# Nanobody replacements against a Mycena RlpA-like protein

The target is the RlpA-like protein double-psi beta-barrel domain-containing protein from Mycena, possibly a single domain of it.

Target sequence: MQFKFLALLSAFVTVAVAQELEDSGHLFIPDGALGSCGNPVLDTDLAVALGPAHWSDAFCGQTIQVAVQGSPSETVSVVVQDECLTCLKNQILLTPAAFTALIGNSPNKTIPVIYNLPE

Starting nanobody, numbered sequentially along the chain: QVQLQESGGGLVQAGGSLRLSCAASGRTAPPFAMGWYRQAPGKERELVATILVNGTTKYADSVRGRFTIARDNAKNTVYLQMNSLNPEDTAVYYCNAFTLDKELREADFYWGQGTQVTVSS

The predicted pose of the binder on its target:
């Protein structure tokens, strides 16, 4: 008689949780101006400004992942530091450092992005 | 206006080293980012390395560990140290600069003329 081993295969459900949002990301040049979170935002910071549809004070200082839509696994971590009052729908603003991390030294000032909100 | 002038290219045997330089002129403030791209015959221009004004670097996977980018902000100059060269590194190497105008809130992008690097076996 052979004992049947019940191998507990944990189905590793790593679900990318929550809202996956798509729109354009726009370059902005904060130049150390105070953001809506109350901190200076440097051009060399990896930072994002969220539009009014998604803005919450609770997101200040939290990290989100941004990628170019054609390369969704190549994410850049950015910190929520500002609100973009003129952004429509899911549009975001990205600092020059965030742009360079996403696409290198490129003349594009608007890129198609995919990103999540903080939990 | 920014003008970029590359130097330091040439012919080198496989396993050898070269150091490229690129000087930016036409403004006093350092460019926000400088970098190197390369283009082999019949291929698209590709990233080699970038460096931000604060020293943050990015490398293409194909050159990581062999190439080192550095900058001297006082001289508005970027350098590429290329070690362990192989024939696949043969290309025209282009300097670029990404500049920010903080008053106008504008970004501009510039290319150099290129310098030839040829690696023989």
């Amino acid at each position: 008689m052979q004992f049947k081993f019940l191998a507990l295969l944990s189905a590793f459900v790593t679900v990318a949780v929550a809202q996956e949002l798509e729109d354009s990301g726009h370059l902005f040049i904060p130049d150390g101006a105070l953001g809506s979170c109350g901190n200076p935002v440097l051009d060399t910071d990896l930072a994002v400004a969220l539009g009014p549809a998604h803005w919450s004070d609770a997101f200040c200082g939290q990290t989100i992942q941004v990628a170019v839509q054609g390369s969704p696994s190549e994410t850049v971590s950015v910190v929520v530091q500002d609100e973009c009052l003129t952004c429509l729908k899911n549009q975001i603003l990205l600092t020059p450092a965030a742009f360079t991390a996403l696409i290198g030294n490129s003349p594009n000032k608007t890129i198609p992005v995919i990103y999540n909100l903080p939990e | 206006q920014v003008q970029l002038q590359e130097s330091g290219g040439g012919l080198v045997q496989a396993g050898g080293s070269l150091r490229l330089s690129c000087a930016a002129s036409g403004r006093t403030a350092p460019p926000f980012a400088m970098g190197w791209y390369r283009q082999a015959p019949g291929k698209e221009r590709e990233l080699v390395a970038t460096i931000l004004v604060n020293g943050t670097t990015k490398y293409a996977d194909s050159v990581r560990g062999r190439f080192t980018i550095a900058r001297d902000n006082a001289k508005n100059t970027v350098y590429l140290q290329m070690n362990s060269l192989n024939p696949e590194d043969t290309a025209v190497y282009y300097c670029n600069a990404f500049t920010l105008d903080k008053e106008l809130r504008e970004a501009d992008f510039y290319w150099g003329q290129g310098t030839q690097v040829t690696v023989s076996s």

Every structure and outcome here is a computed prediction, and nothing has been measured.

## Around the target's Asn105

The first candidate pairs G35S with N96S, and predicted affinity is lower. In the binder's CDR1, Gly35 only grazes the target's Asn105, whereas Ser35 hydrogen-bonds to it. In CDR3, Asn96 both lies against Asn105 and hydrogen-bonds to it, while Ser96 makes just a backbone hydrogen bond. The binder's Phe98 also picks up the target's Pro96. The loss cannot be assigned to either serine alone, and the starting design remains the running best.

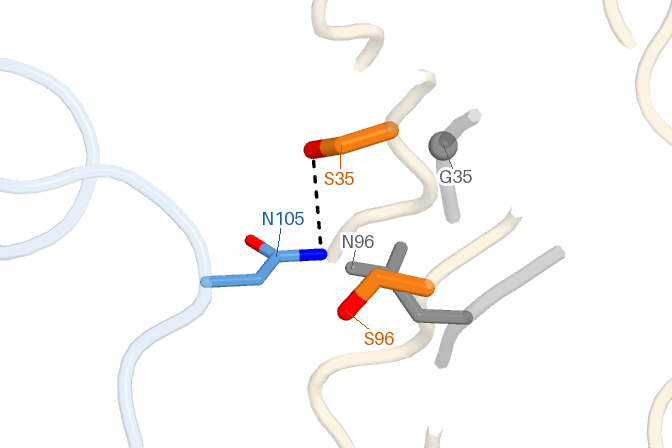
G35S and N96S beside the target's Asn105, with old side chains in gray, new ones in orange and the target's residue in blue. Here and below, any dashes link polar atoms that lie close in one sampled model; the text follows the consensus of the predictions, so the two can differ.

## The middle of CDR3

E103R leaves predicted affinity about the same. Neither glutamate nor arginine holds a steady contact with the target here, which probably explains why reversing the charge matters so little. Glu103 stays.

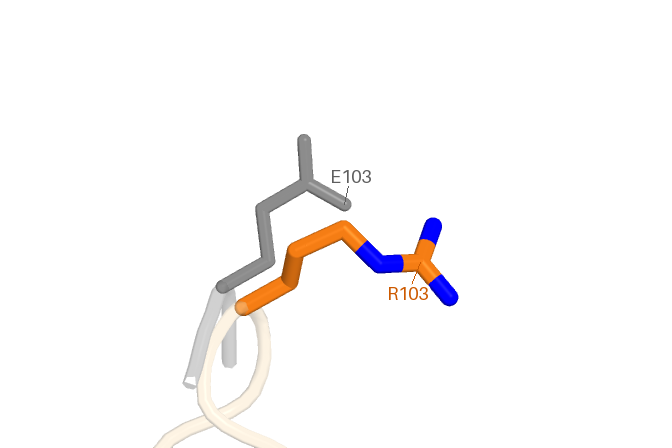
E103R, with no target residue near enough to be drawn.

L100K brings a large predicted loss. The binder's Leu100 rests against the target's Ile29, Asp43 and Pro96. Lysine might seem a natural partner for the aspartate, but this candidate cannot be placed reliably on the target, so there are no new contacts to read. Plausibly the nonpolar surfaces of Ile29 and Pro96 make a poor home for a charge.

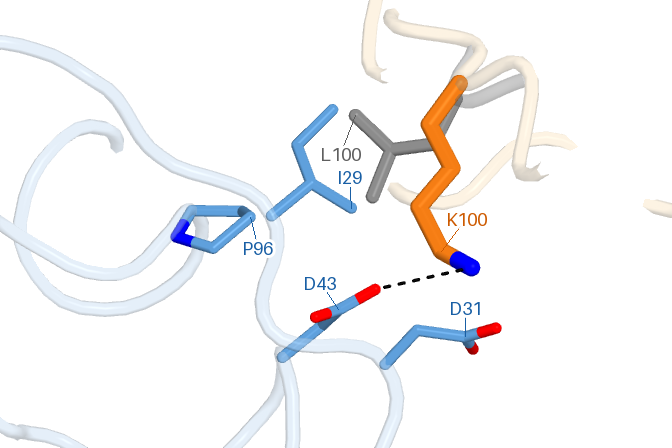
L100K with the target's Ile29, Asp31, Asp43 and Pro96.

With L100F, predicted affinity is lower. Phenylalanine keeps the position hydrophobic and meets the same target residues, Ile29, Asp43 and Pro96, so the contacts do not explain the loss. A flat ring may simply fit less well than a branched aliphatic chain. Leucine is retained.

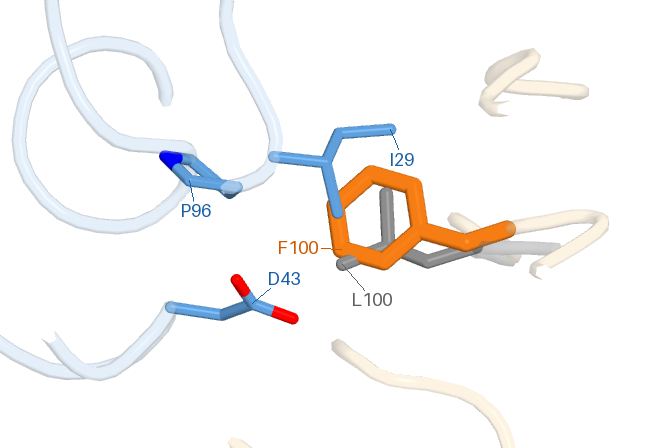
L100F with the target's Ile29, Asp43 and Pro96.

## CDR1 and the target's 100–105 stretch

G35Y gives a predicted gain. Where the binder's glycine only brushes the target's Asn105, tyrosine lies against Thr100, in a target helix, and Ile103, in the loop that follows. The ring probably fills space that glycine leaves empty.

Its neighbours adjust too. The binder's Phe32 and Ala33 gain contact with the target's Thr100, and framework Tyr37 moves its hydrogen bond from the target backbone at Asn105 to Gly104. The binder's Asn96 gives up its hydrogen bond to Asn105, and its Leu100 leaves the target's Asp43. This candidate becomes the running best.

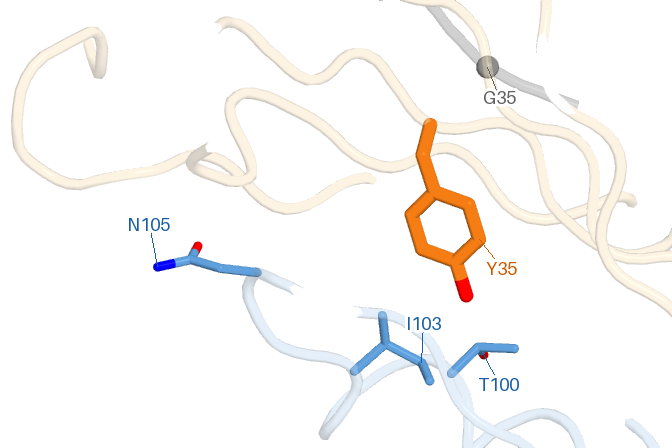
G35Y with the target's Thr100, Ile103 and Asn105.

## CDR3 at the target's Lys109

Predicted affinity is much lower with A107V. The binder's Ala107 makes a backbone hydrogen bond to the target's Lys109. Valine instead presses against the target's Leu27 and Lys109, and both that hydrogen bond and the salt bridge from the binder's Asp108 to Lys109 disappear. A beta-branched side chain may hold the loop too far out for these polar interactions. The replacement is dropped.

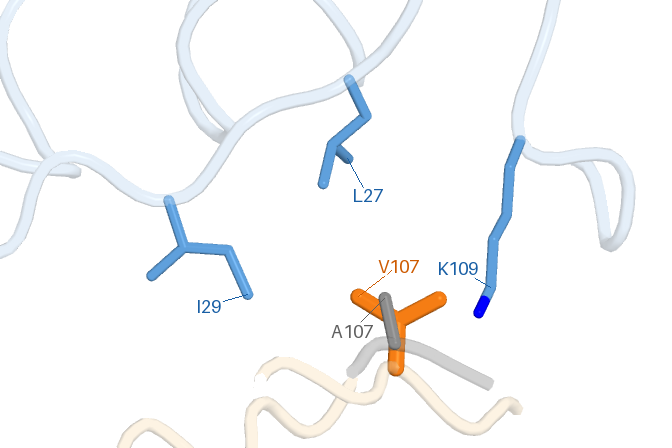
A107V with the target's Leu27, Ile29 and Lys109.

## CDR1 position 32

F32N produces a large predicted loss. The binder's Phe32 spans two parts of the target, touching Asp43 and Thr44 in a loop and Pro96, Ala97 and Thr100 in the helix. With asparagine, no dependable binding arrangement emerges. A short polar amide presumably cannot stand in for so broad a nonpolar surface.

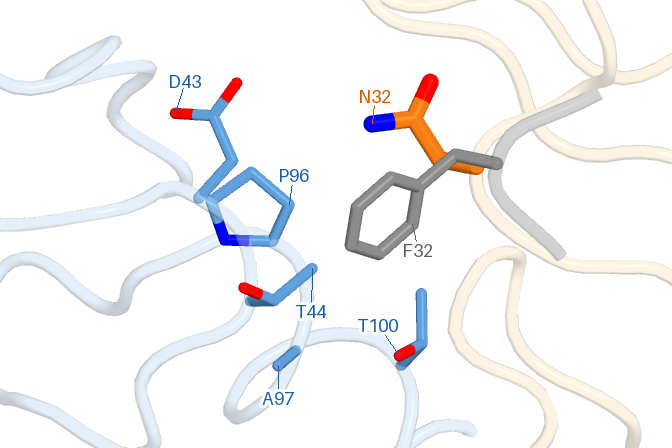
F32N laid onto the earlier design's pose, with the target's Asp43, Thr44, Pro96, Ala97 and Thr100.

For F32I, predicted affinity is also much lower. The nanobody's placement is again uncertain, so isoleucine's contacts are unknown. Hydrophobicity alone seems insufficient, and a short side chain branched near the backbone may lack the reach this site needs. Phe32 stays.

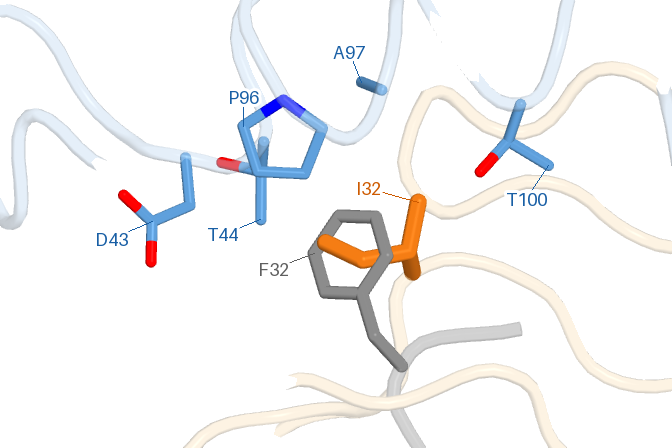
F32I with the target's Asp43, Thr44, Pro96, Ala97 and Thr100.

## CDR3 near the target's Leu27

Together, L104R and A107G yield a predicted gain. Binder position 104 has no lasting target contact as either leucine or arginine. Gly107 only skims the target's Leu27 and Lys109 in this model, where alanine makes a backbone hydrogen bond to Lys109, and the binder's Arg105 loses its hydrogen bond to the target backbone at Ile29.

These contacts do not account for the gain. Glycine might let the loop settle more comfortably, but neither replacement is tested alone. Both pass into the running best, alongside Tyr35.

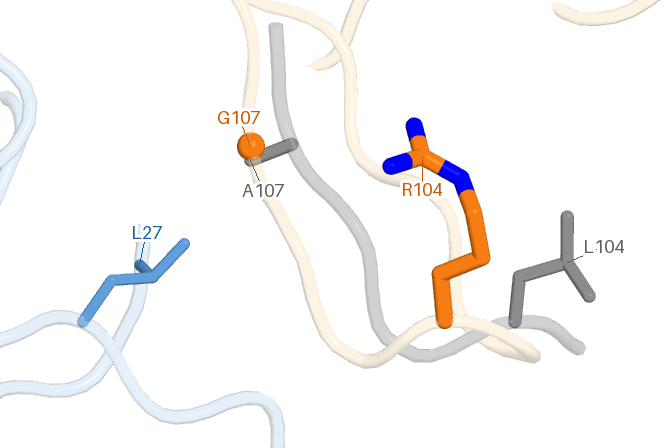
L104R and A107G with the target's Leu27.

## CDR2 against the target's helix

Predicted affinity is higher with L52I. Both isomers touch the target's Ala97, and the visible difference lies elsewhere: the binder's Tyr35 gains a hydrogen bond to the backbone of the target's Thr100. Moving the branch point may subtly reseat the nanobody on the helix and bring the tyrosine hydroxyl into range. Ile52 is carried forward.

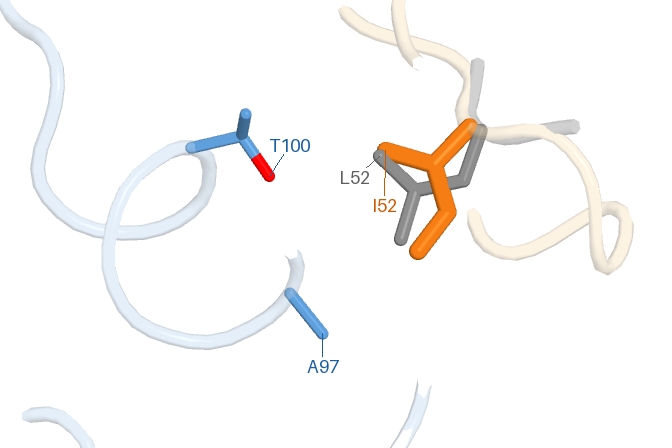
L52I with the target's Ala97 and Thr100.

## CDR3 near the target's Ile29

D101Y makes no appreciable difference to predicted affinity. Aspartate and tyrosine alike make only glancing contact with the target's Ile29, so the ring apparently finds little surface to cover. The running best keeps Asp101.

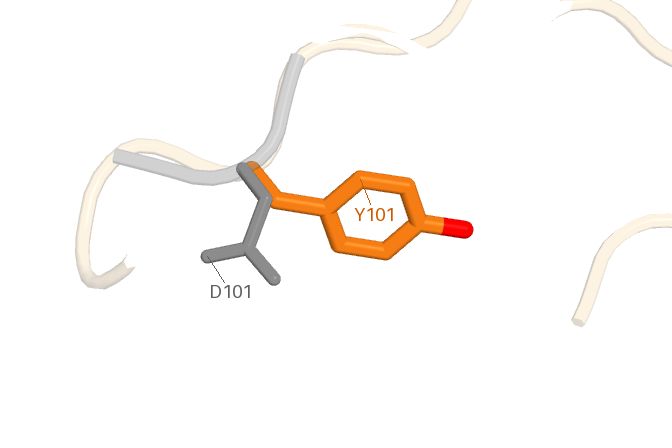
D101Y, with no target residue close enough to appear.

## CDR1 and CDR3 around the helix and adjoining loop

Y35G, a return to the starting residue, causes a large predicted loss. The tyrosine's contacts with the target's Thr100 and Ile103 vanish, hydrogen bond included, and the binder's Phe32 and Ala33 also come off Thr100. The binder's Tyr37 switches its hydrogen bond back from the target's Gly104 to Asn105, and the binder's Thr50 now touches both. This largely mirrors G35Y and supports the idea that Tyr35, which is kept, organizes the surrounding interface.

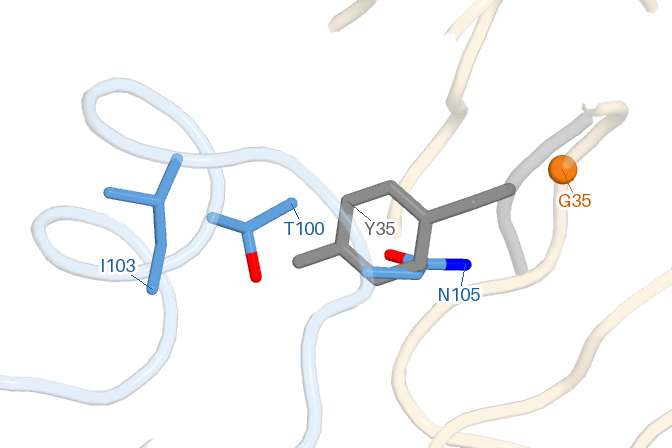
Y35G with the target's Thr100, Ile103 and Asn105.

Combining N96Y with L100W makes predicted affinity much lower. In the running best, Asn96 scarcely reaches the target's Pro107, while Leu100 sits on the target's Ile29 and Pro96. With both aromatics in place, the complex cannot be modelled with confidence. Crowding at binder position 100 would agree with L100F, but the tyrosine could also be responsible. Neither is kept.

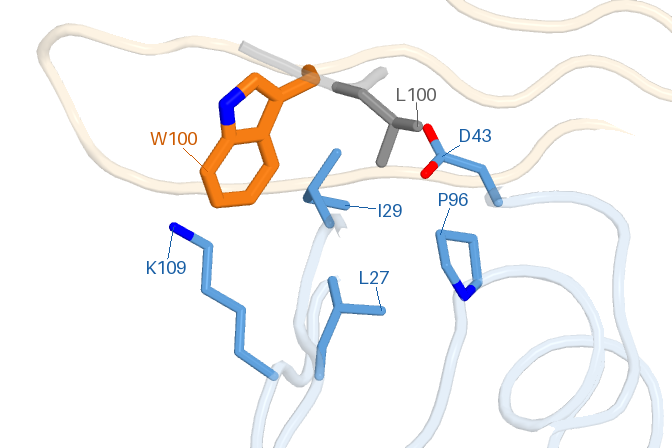
L100W with the target's Leu27, Ile29, Asp43, Pro96 and Lys109.

With F32M, predicted affinity is essentially unchanged. Methionine keeps the target's Asp43 and Pro96 but gives up Thr44, Ala97 and Thr100. The binder's CDR2 rearranges its contacts: Ile52 moves from the target's Ala97 to Thr100 and Ala101, and Val53 takes over from Asn54 at the target's Thr44.

Long, flexible and nonpolar, methionine may supply what asparagine and isoleucine cannot, with CDR2 making up the difference. The running best retains Phe32.

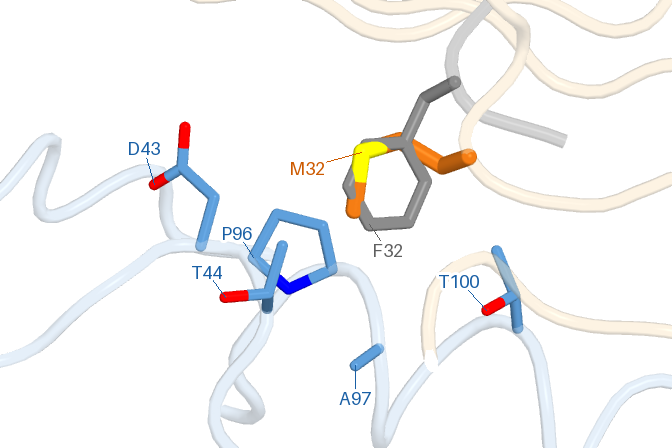
F32M with the target's Asp43, Thr44, Pro96, Ala97 and Thr100.

The candidate carrying A33L and F109R shows a large predicted loss. In CDR1, Leu33 touches the target's Thr100 as alanine does. In CDR3, Phe109 nestles among the target's Phe99, Ile103, Pro107 and Asn108, whereas arginine lies along the target's Asn105 and hydrogen-bonds to the backbone at Gly104 and Ser106.

The binder's Leu100 regains the target's Asp43, but its Phe32 leaves Thr100, and its Tyr35 loses both the hydrogen bond to Thr100 and contact with Ile103. The new polar bonds may not repay the lost aromatic packing, or the larger Leu33 may displace its neighbours. The effects cannot be separated, and both replacements are dropped.

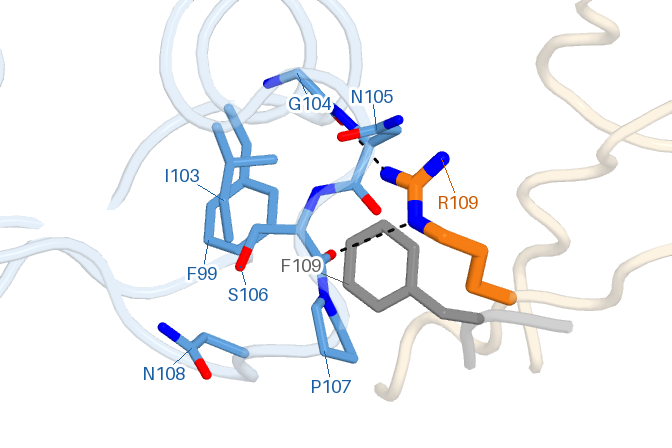
F109R with the target's Phe99 and its loop from Ile103 to Asn108.

## CDR3 positions 98 and 100

F98R results in much lower predicted affinity. The binder's Phe98 lies against the target's Leu27, Phe99 and Thr100, a mostly nonpolar patch. The arginine candidate has no trustworthy docked position, perhaps because burying a guanidinium group there, without an acidic partner, is costly. Phe98 stays.

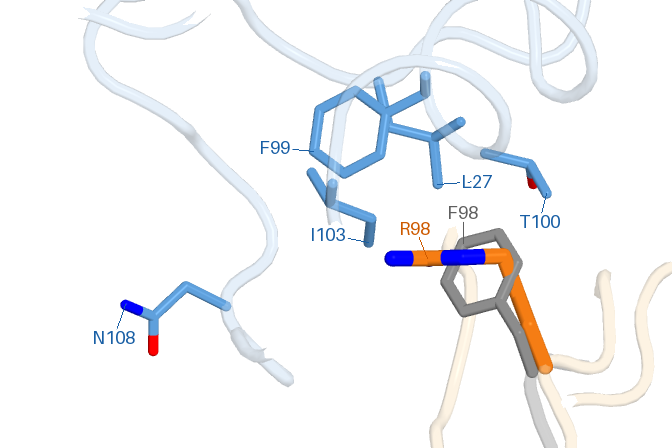
F98R with the target's Leu27, Phe99, Thr100, Ile103 and Asn108.

L100R leads to a large predicted loss. Leucine covers the target's Ile29 and Pro96, while arginine leaves the binding geometry unresolved. As with lysine, a long cationic side chain seems unsuited to this spot, despite the target's nearby Asp31 and Asp43. Leu100 stays.

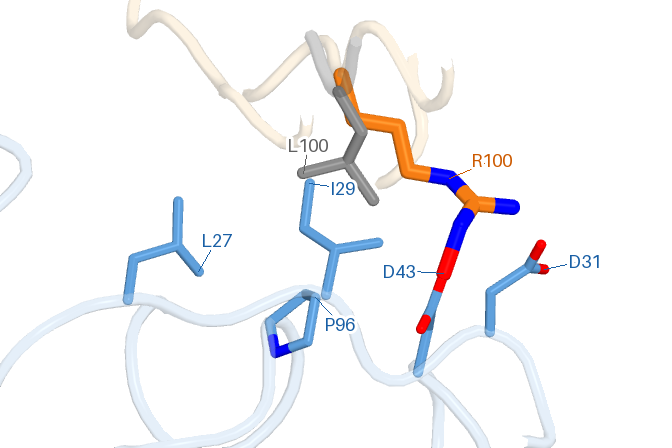
L100R with the target's Leu27, Ile29, Asp31, Asp43 and Pro96.

## The interface as a whole

The best design overall carries G35Y, L52I, L104R and A107G, and its predicted affinity is much higher than that of the starting nanobody. Its interface is modelled with confidence.

Final nanobody: QVQLQESGGGLVQAGGSLRLSCAASGRTAPPFAMYWYRQAPGKERELVATIIVNGTTKYADSVRGRFTIARDNAKNTVYLQMNSLNPEDTAVYYCNAFTLDKERREGDFYWGQGTQVTVSS

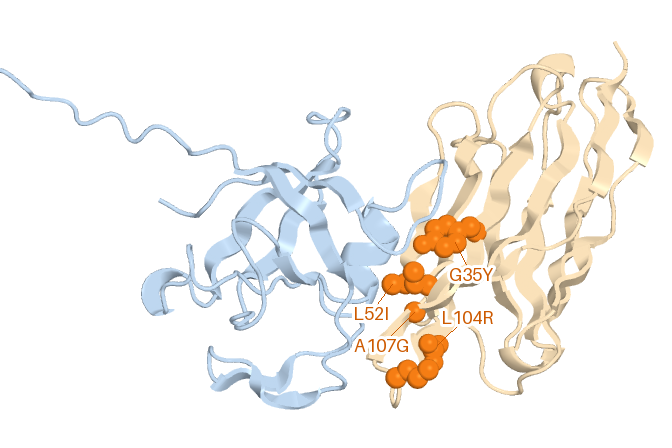
The final complex, with the target in pale blue, the binder in pale orange and side chains that differ from the start as orange spheres.

The predictions favor a binder that covers the target's 96–101 helical stretch and the neighbouring loops with well-fitted nonpolar side chains. Tyrosine at binder position 35 has the clearest support, from both its introduction and its removal: its ring meets the target's Thr100 and Ile103, and it hydrogen-bonds to the Thr100 backbone. Binder position 32 favors a hydrophobic residue with reach, phenylalanine or methionine, and position 52 favors isoleucine over leucine. In CDR3, the preferred residues are phenylalanine at 98 and leucine at 100, and probably phenylalanine at 109, although that position is changed only in a pair.

Polar contacts surround this core in the final model. The binder's Lys102 and Asp108 form salt bridges with the target's Asp31 and Lys109, respectively, and its Tyr37 and Lys58 hydrogen-bond to the target backbone at Gly104 and Ala101, though none of these is tested by replacement. Binder position 107 appears to need a small residue, and in the final model glycine makes the backbone hydrogen bond to the target's Lys109.

The predictions argue against positive charge at binder positions 98 and 100, an aromatic ring at 100, asparagine or isoleucine at 32, valine at 107 and glycine at 35. The single replacements at binder positions 101 and 103, which hardly meet the target, offer no predicted gain.